# Changing an antibody Fv against a bAvd-like protein

The target is a bAvd-like domain-containing protein from Oceanospirillales.

Target sequence: MGGSQFILRQKLEDFSFYFFPIIDRFPTREKWALCSQIKNCVYRLMRRCIQVEKSRDKRRFAFEMDVDMELLRYLIRLAHKSRYLNSKRLQTVSQKVGELGRILGGMLRSFGVQP

Starting Fv, with heavy (H:) and light (L:) chains each numbered sequentially: VH: QVQLPESGPRLVKPSETLSLTCSVSGESISFPFTMWTWIRQHPGKGLEWIGNINPLGKTSYSPSLKTRLTISIDTSKNQFYLRLNSATAADTAVYYCARYRSISLAVLLKDDQLDVWGQGTTVTVSS VL: DIVMTQSPLSLPVTPGEPASISCRSSQSLDKEDRPTDVDWYLQKPGQSPQLLIYLVSNRESGVPDRFSGSGSGTYFTLKISRVEAEDVGVYYCMQFLHDTMTFGQGTKVEIK

Every structure and outcome here is computed, and none is measured in an assay.

## Trial 1: H:Val107→Gln/L:Asp99→Tyr

The H:Val107→Gln/L:Asp99→Tyr variant is predicted to associate far less readily than the start, which remains the working design. H:Val107 rests against target Lys81 and Ser82, while L:Asp99 salt-bridges target Lys31 and hydrogen-bonds to Trp32. Losing that charge pair could be costly, but the variant has no reliable placement to inspect.

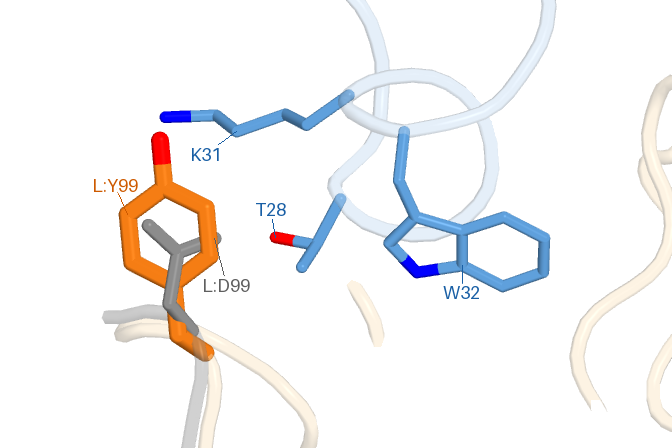
L:Asp99→Tyr near target Thr28, Lys31 and Trp32, with the old side chain gray, the new orange and target residues blue. Throughout, dashed lines are the polar contacts of just the one model drawn; the discussion ignores those that don't recur across predictions.

## Trial 2: H:Asn52→Leu/H:Ser104→Val

Relative to the working design, H:Asn52→Leu/H:Ser104→Val is predicted to favor complex formation strongly, and both changes carry forward. H:Leu52 keeps the packing against target Trp32. H:Val104 gives up a backbone hydrogen bond to target Glu30 but now touches Leu34 as well as Leu78. Nearby, the H:Arg101 backbone gains a bond to target Arg29. Nonpolar side chains plausibly suit these greasy patches, though neither change can be credited alone.

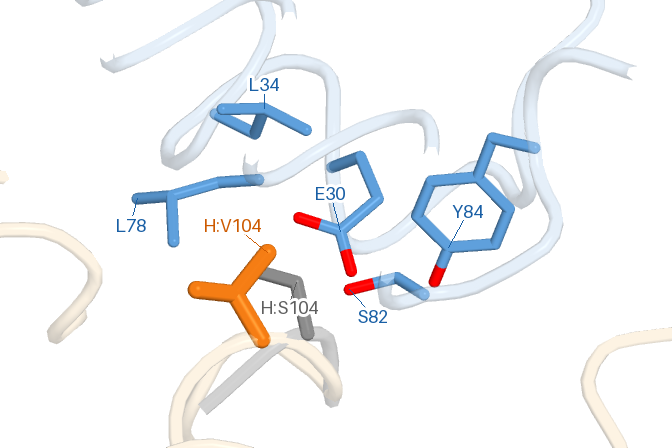
H:Ser104→Val among target Glu30, Leu34 and Leu78.

## Trial 3: H:Leu56→Phe/H:Ile103→Gly/L:Asp33→Ser

The H:Leu56→Phe/H:Ile103→Gly/L:Asp33→Ser variant looks like a better binder in the prediction and becomes the working design. H:Phe56 trades target Ser36 and Asn40 for Gln37. H:Gly103 stops packing against target Arg29 but keeps its backbone bond to Glu30, and L:Ser33 loses the salt bridge to target Arg25. Meanwhile L:Leu55 reaches target Arg29 and H:Val107 reaches Lys81, so the loops may settle more snugly.

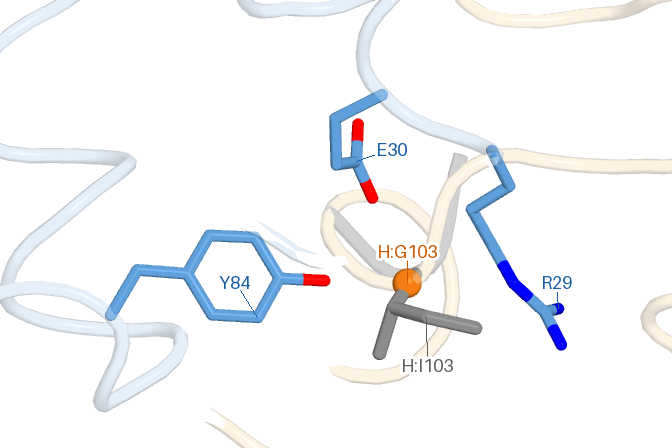
H:Ile103→Gly beside target Arg29, Glu30 and Tyr84.

## Trial 4: H:Leu52→Asn/H:Tyr100→Phe/L:Thr100→Pro

With H:Leu52→Asn/H:Tyr100→Phe/L:Thr100→Pro, the Fv is expected to associate far less readily than the working design. No dependable complex emerges. The changes restore a polar residue beside target Trp32 and remove the hydroxyl that bonds to Arg29. L:Thr100 has no lasting target contact, but proline might distort its loop.

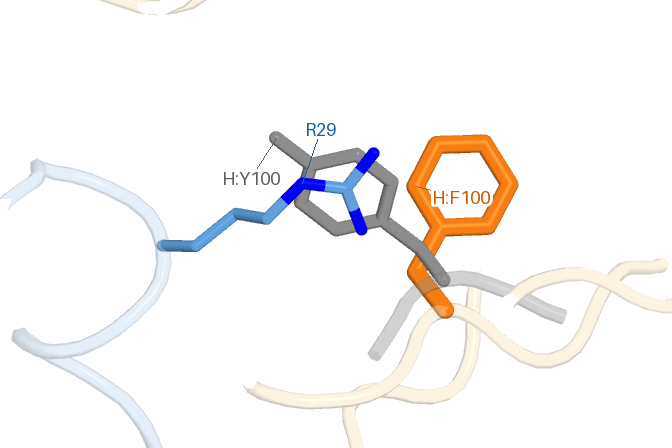
H:Tyr100→Phe beside target Arg29.

## Trial 5: H:Tyr100→Phe/L:Glu32→Lys

H:Tyr100→Phe/L:Glu32→Lys seems to leave predicted complex formation about unchanged, so the working design stays. H:Phe100 loses the hydrogen bond to target Arg29 but still lies against it. L:Lys32 only grazes target Arg25, where glutamate made a salt bridge. Both polar links appear dispensable, although a new bond from L:Asp37 to the target Thr28 backbone may compensate.

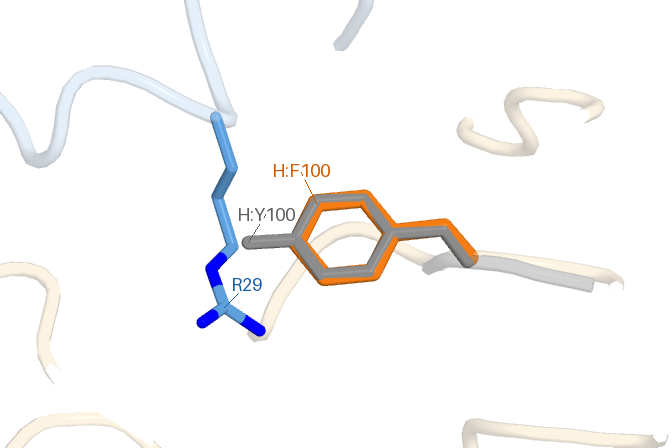
H:Tyr100→Phe with target Arg29.

## Trial 6: H:Ser102→Arg/H:Val104→His/L:Arg34→Leu

As modelled, H:Ser102→Arg/H:Val104→His/L:Arg34→Leu looks like a far worse binder than the working design. Beforehand, H:Ser102 hydrogen-bonds to target Glu30, H:Val104 meets Leu34 and Leu78, and L:Arg34 lies along Arg25 and Phe26. The variant cannot be placed reliably, so crowding by the larger heavy-chain residues is only a guess.

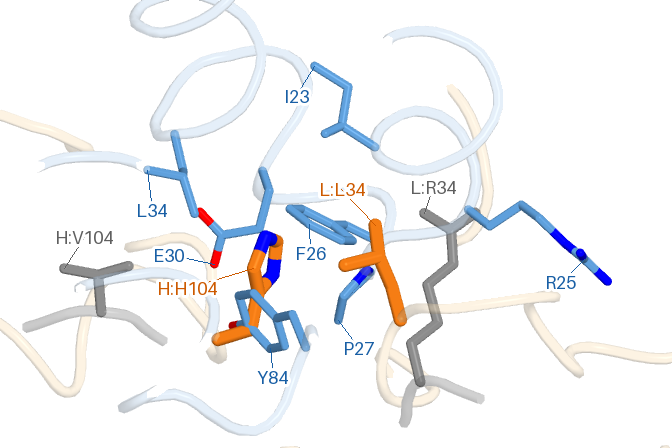
L:Arg34→Leu/H:Val104→His overlaid on the earlier pose, near target Arg25, Phe26, Glu30 and Leu34.

## Trial 7: H:Tyr100→Phe/L:Asp39→Gly/L:Phe96→Leu

The H:Tyr100→Phe/L:Asp39→Gly/L:Phe96→Leu variant is computed to associate less readily than the working design. L:Leu96 preserves the ring's contacts, but target Arg29 loses its salt bridge from L:Asp39 and its contacts with H:100 and L:Leu55. Since H:Phe100 is tolerated in trial 5, the missing acid is the likeliest cause.

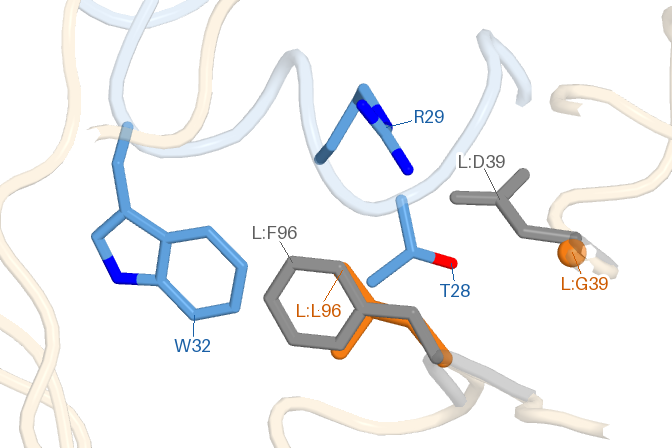
L:Phe96→Leu/L:Asp39→Gly around target Thr28, Arg29 and Trp32.

## Trial 8: H:Gly103→Lys/L:Asp37→Phe/L:Leu55→Val

Relative to the working design, H:Gly103→Lys/L:Asp37→Phe/L:Leu55→Val is predicted to disfavor complex formation strongly. L:Asp37 normally holds target Arg29 by both charge and backbone, with L:Leu55 against Pro27 and Arg29. There is no trustworthy new structure, but removing an acid while adding a lysine probably makes this site inhospitable to arginine.

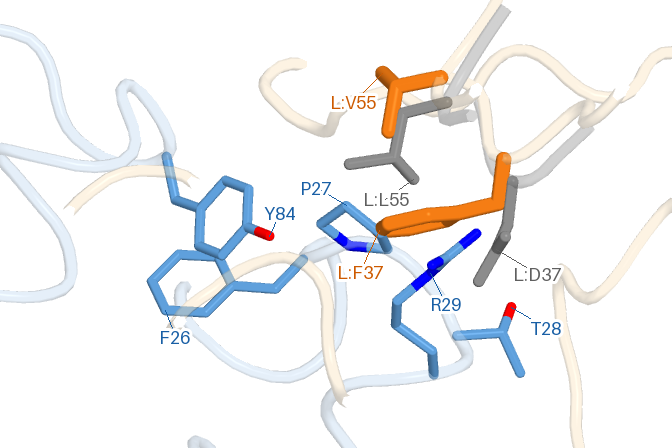
L:Asp37→Phe/L:Leu55→Val overlaid on the earlier pose, near target Pro27 and Arg29.

## Trial 9: L:Asp39→Pro/L:Asp99→Glu

The L:Asp39→Pro/L:Asp99→Glu variant is modelled as a far worse binder than the working design, and its placement is uncertain. Proline removes a charge partner of target Arg29 and may strain the binder's backbone. Glutamate keeps the charge that pairs with target Lys31, though its extra length might spoil the geometry.

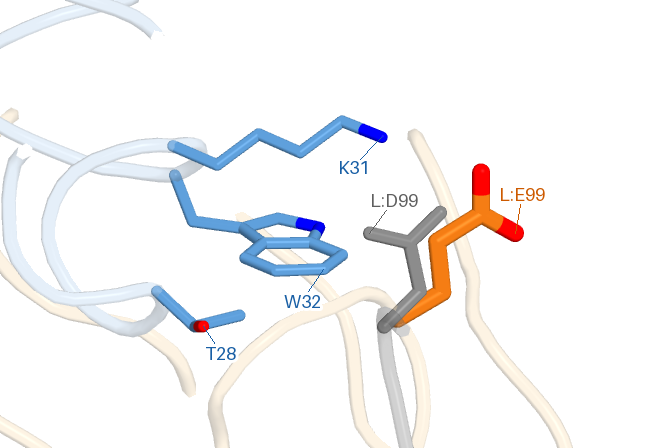
L:Asp99→Glu overlaid on the earlier pose, near target Thr28, Lys31 and Trp32.

## Trial 10: H:Ser102→Lys/L:Asp37→Ile

With H:Ser102→Lys/L:Asp37→Ile, the Fv is predicted to associate far less readily than the working design, and no convincing arrangement appears. The serine that bonds to target Glu30 and an aspartate that grips Arg29 are both gone. Lysine could in principle pair with Glu30, but may instead repel the neighboring arginine.

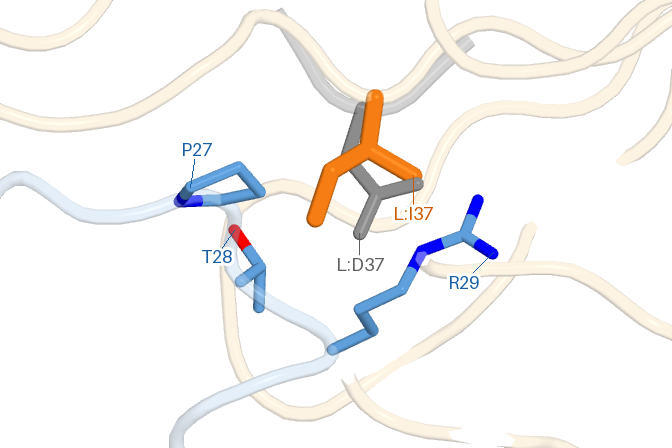
L:Asp37→Ile overlaid on the earlier pose, near target Pro27, Thr28 and Arg29.

## Trial 11: H:Arg101→Gln/H:Leu108→Phe/L:Phe96→Thr

Against the working design, H:Arg101→Gln/H:Leu108→Phe/L:Phe96→Thr is expected to disfavor complex formation. H:Gln101 keeps the backbone bond to target Arg29, and H:Phe108 still meets target Leu78. L:Thr96, however, loses the packing against target Arg29 and the backbone bond to Thr28, suggesting that threonine is too small here.

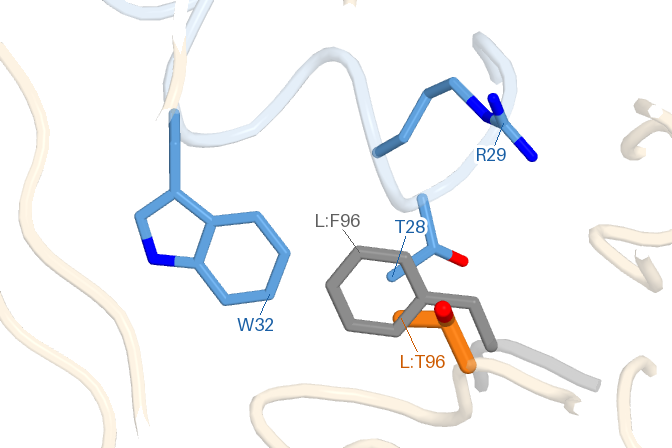
L:Phe96→Thr beside target Thr28, Arg29 and Trp32.

## Trial 12: H:Ser102→His/L:Pro35→Thr

In the prediction, H:Ser102→His/L:Pro35→Thr looks like a far worse binder than the working design. H:His102 leans on target Arg29 and Ala33 instead of bonding to Glu30, and L:Thr35 keeps target Pro27 but loses Tyr84. H:Arg101 also loses its bond to Arg29, and H:Val104 leaves target Leu34, as though histidine's bulk displaces the loop.

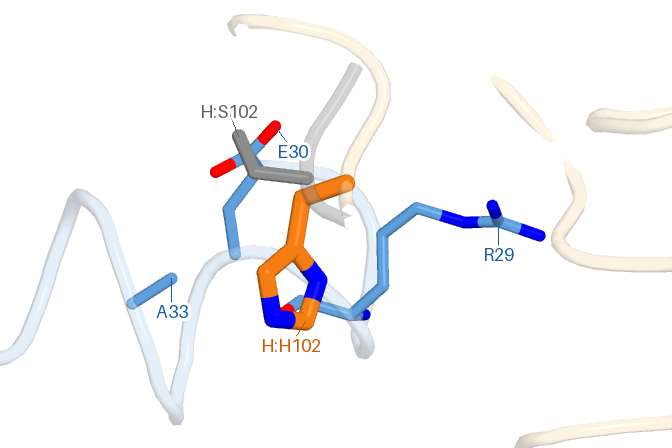
H:Ser102→His among target Arg29, Glu30 and Ala33.

## Trial 13: H:Met35→Phe/L:Arg34→His/L:Phe96→Asn

The H:Met35→Phe/L:Arg34→His/L:Phe96→Asn variant is computed to associate far less readily than the working design. H:Phe35 adds contact with target Arg29, and L:His34 bonds to the target Tyr84 backbone. But L:Asn96 leaves target Arg29 and Trp32, and the tryptophan also loses packing from H:Asn54 and L:Asp99. Loosening that enclosure probably outweighs the gains.

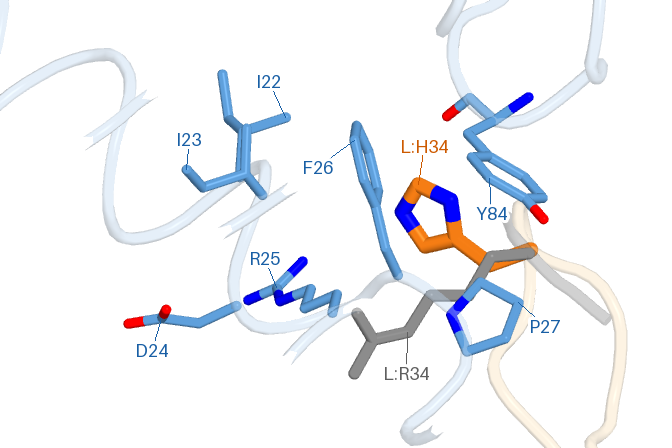
L:Arg34→His near target Arg25, Phe26 and Tyr84.

## Trial 14: H:Phe56→Lys/H:Ser102→Leu/L:Asp37→Trp

Relative to the working design, H:Phe56→Lys/H:Ser102→Leu/L:Asp37→Trp is predicted to disfavor complex formation sharply, leaving the binding mode unresolved. Lysine replaces the ring against target Gln37, while bulky hydrophobic residues replace polar partners of Glu30 and Arg29. Lost bonds and crowding could both contribute.

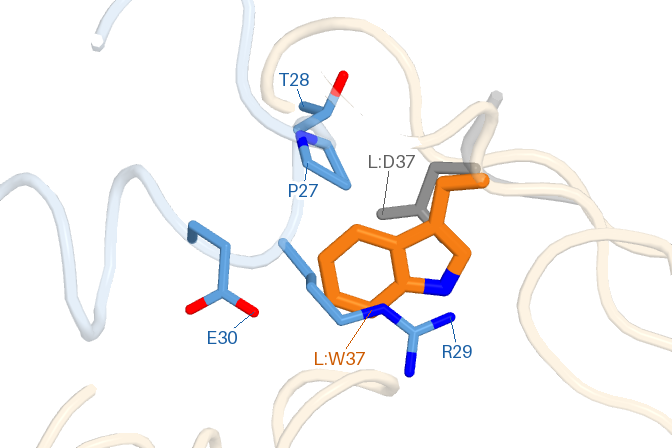
L:Asp37→Trp overlaid on the earlier pose, near target Pro27, Arg29 and Glu30.

## Trial 15: H:Leu52→Glu/H:Lys58→Arg/L:Asp99→Leu

As modelled, H:Leu52→Glu/H:Lys58→Arg/L:Asp99→Leu looks like a much worse binder than the working design. H:Arg58 stays against target Trp32, but H:Glu52 and L:Leu99 both lose it. L:Leu99 touches target Thr28 and Lys31 without the former salt bridge. The acid has effectively moved from a lysine partner to a nonpolar patch, probably a poor exchange.

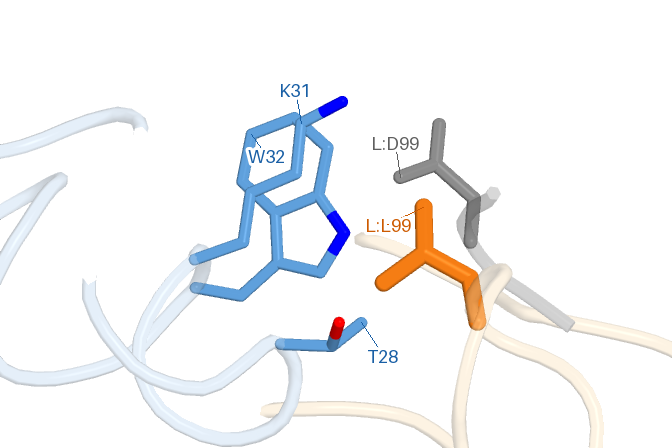
L:Asp99→Leu beside target Thr28, Lys31 and Trp32.

## Trial 16: H:Lys58→Val/H:Tyr100→Trp/H:Gly103→Arg

With H:Lys58→Val/H:Tyr100→Trp/H:Gly103→Arg, the Fv is expected to associate less readily than the working design. H:Val58 keeps target Trp32 and removes a positive charge near Lys31, but H:Arg103 introduces one beside target Arg29. H:Trp100 only brushes that arginine, and H:Arg101 and L:Leu55 let go of it. Disruption around Arg29 seems to dominate.

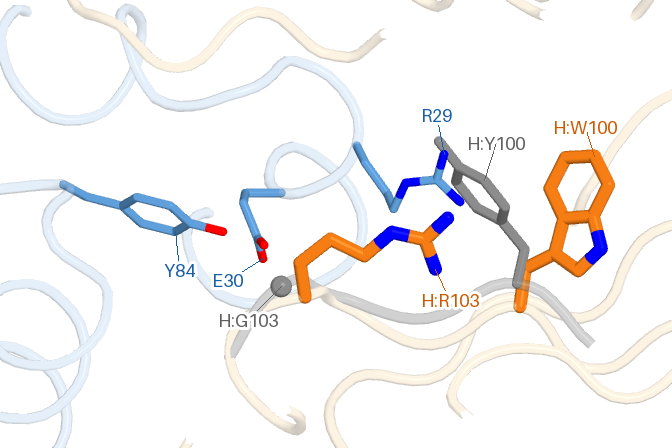
H:Gly103→Arg/H:Tyr100→Trp near target Arg29, Glu30 and Tyr84.

## Trial 17: H:Phe33→Arg/H:Gly103→Leu/L:Asp99→Thr

Against the working design, H:Phe33→Arg/H:Gly103→Leu/L:Asp99→Thr is computed to disfavor complex formation strongly. H:Arg33 hydrogen-bonds to target Gln37 but abandons Leu75 and Leu78, and L:Thr99 loses target Lys31. H:Leu103 adds packing against target Pro27 and Arg29, apparently too little to replace the hydrophobic cover and salt bridge.

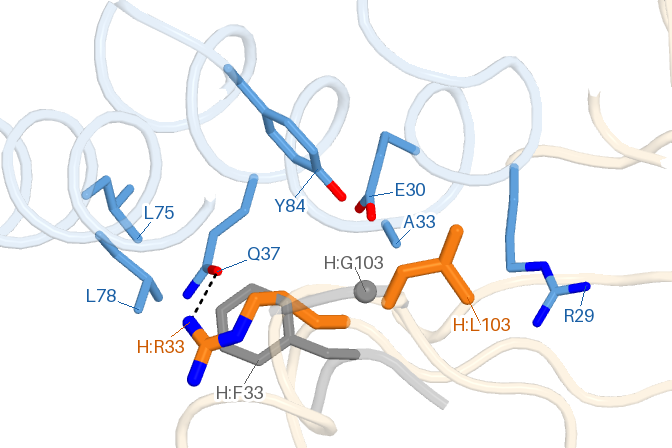
H:Phe33→Arg/H:Gly103→Leu among target Arg29, Gln37, Leu75 and Leu78.

## What this target wants

The best design comes from trial 3 and is predicted to bind far better than the start. It carries H:Asn52→Leu/H:Leu56→Phe/H:Ile103→Gly/H:Ser104→Val/L:Asp33→Ser.

Final sequence: VH: QVQLPESGPRLVKPSETLSLTCSVSGESISFPFTMWTWIRQHPGKGLEWIGLINPFGKTSYSPSLKTRLTISIDTSKNQFYLRLNSATAADTAVYYCARYRSGVLAVLLKDDQLDVWGQGTTVTVSS VL: DIVMTQSPLSLPVTPGEPASISCRSSQSLDKESRPTDVDWYLQKPGQSPQLLIYLVSNRESGVPDRFSGSGSGTYFTLKISRVEAEDVGVYYCMQFLHDTMTFGQGTKVEIK

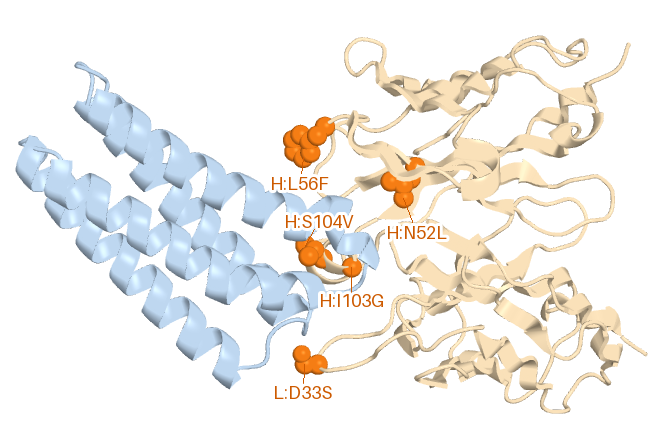
The final complex, with the target pale blue, the binder pale orange and side chains differing from the start as orange spheres.

The predictions favor a binder that wraps the target's Arg29 to Trp32 segment, though changes always come in groups, so individual preferences are inferred. Target Arg29 is best served by the acids L:Asp37 and L:Asp39, with packing from L:Leu55, a ring at H:100 and a large hydrophobic residue at L:96. Target Glu30 suits the small, polar H:Ser102 and the H:Gly103 backbone, while Lys31 pairs with L:Asp99.

Around those charges, the predictions favor nonpolar cover: H:Leu52 and L:Phe96 against target Trp32, and H:Phe33 and H:Val104 over target Leu34 and Leu78. They disfavor replacing the three key aspartates, enlarging H:Ser102, adding positive charge beside target Arg29, or putting polar or charged side chains at H:33, H:52 or L:96.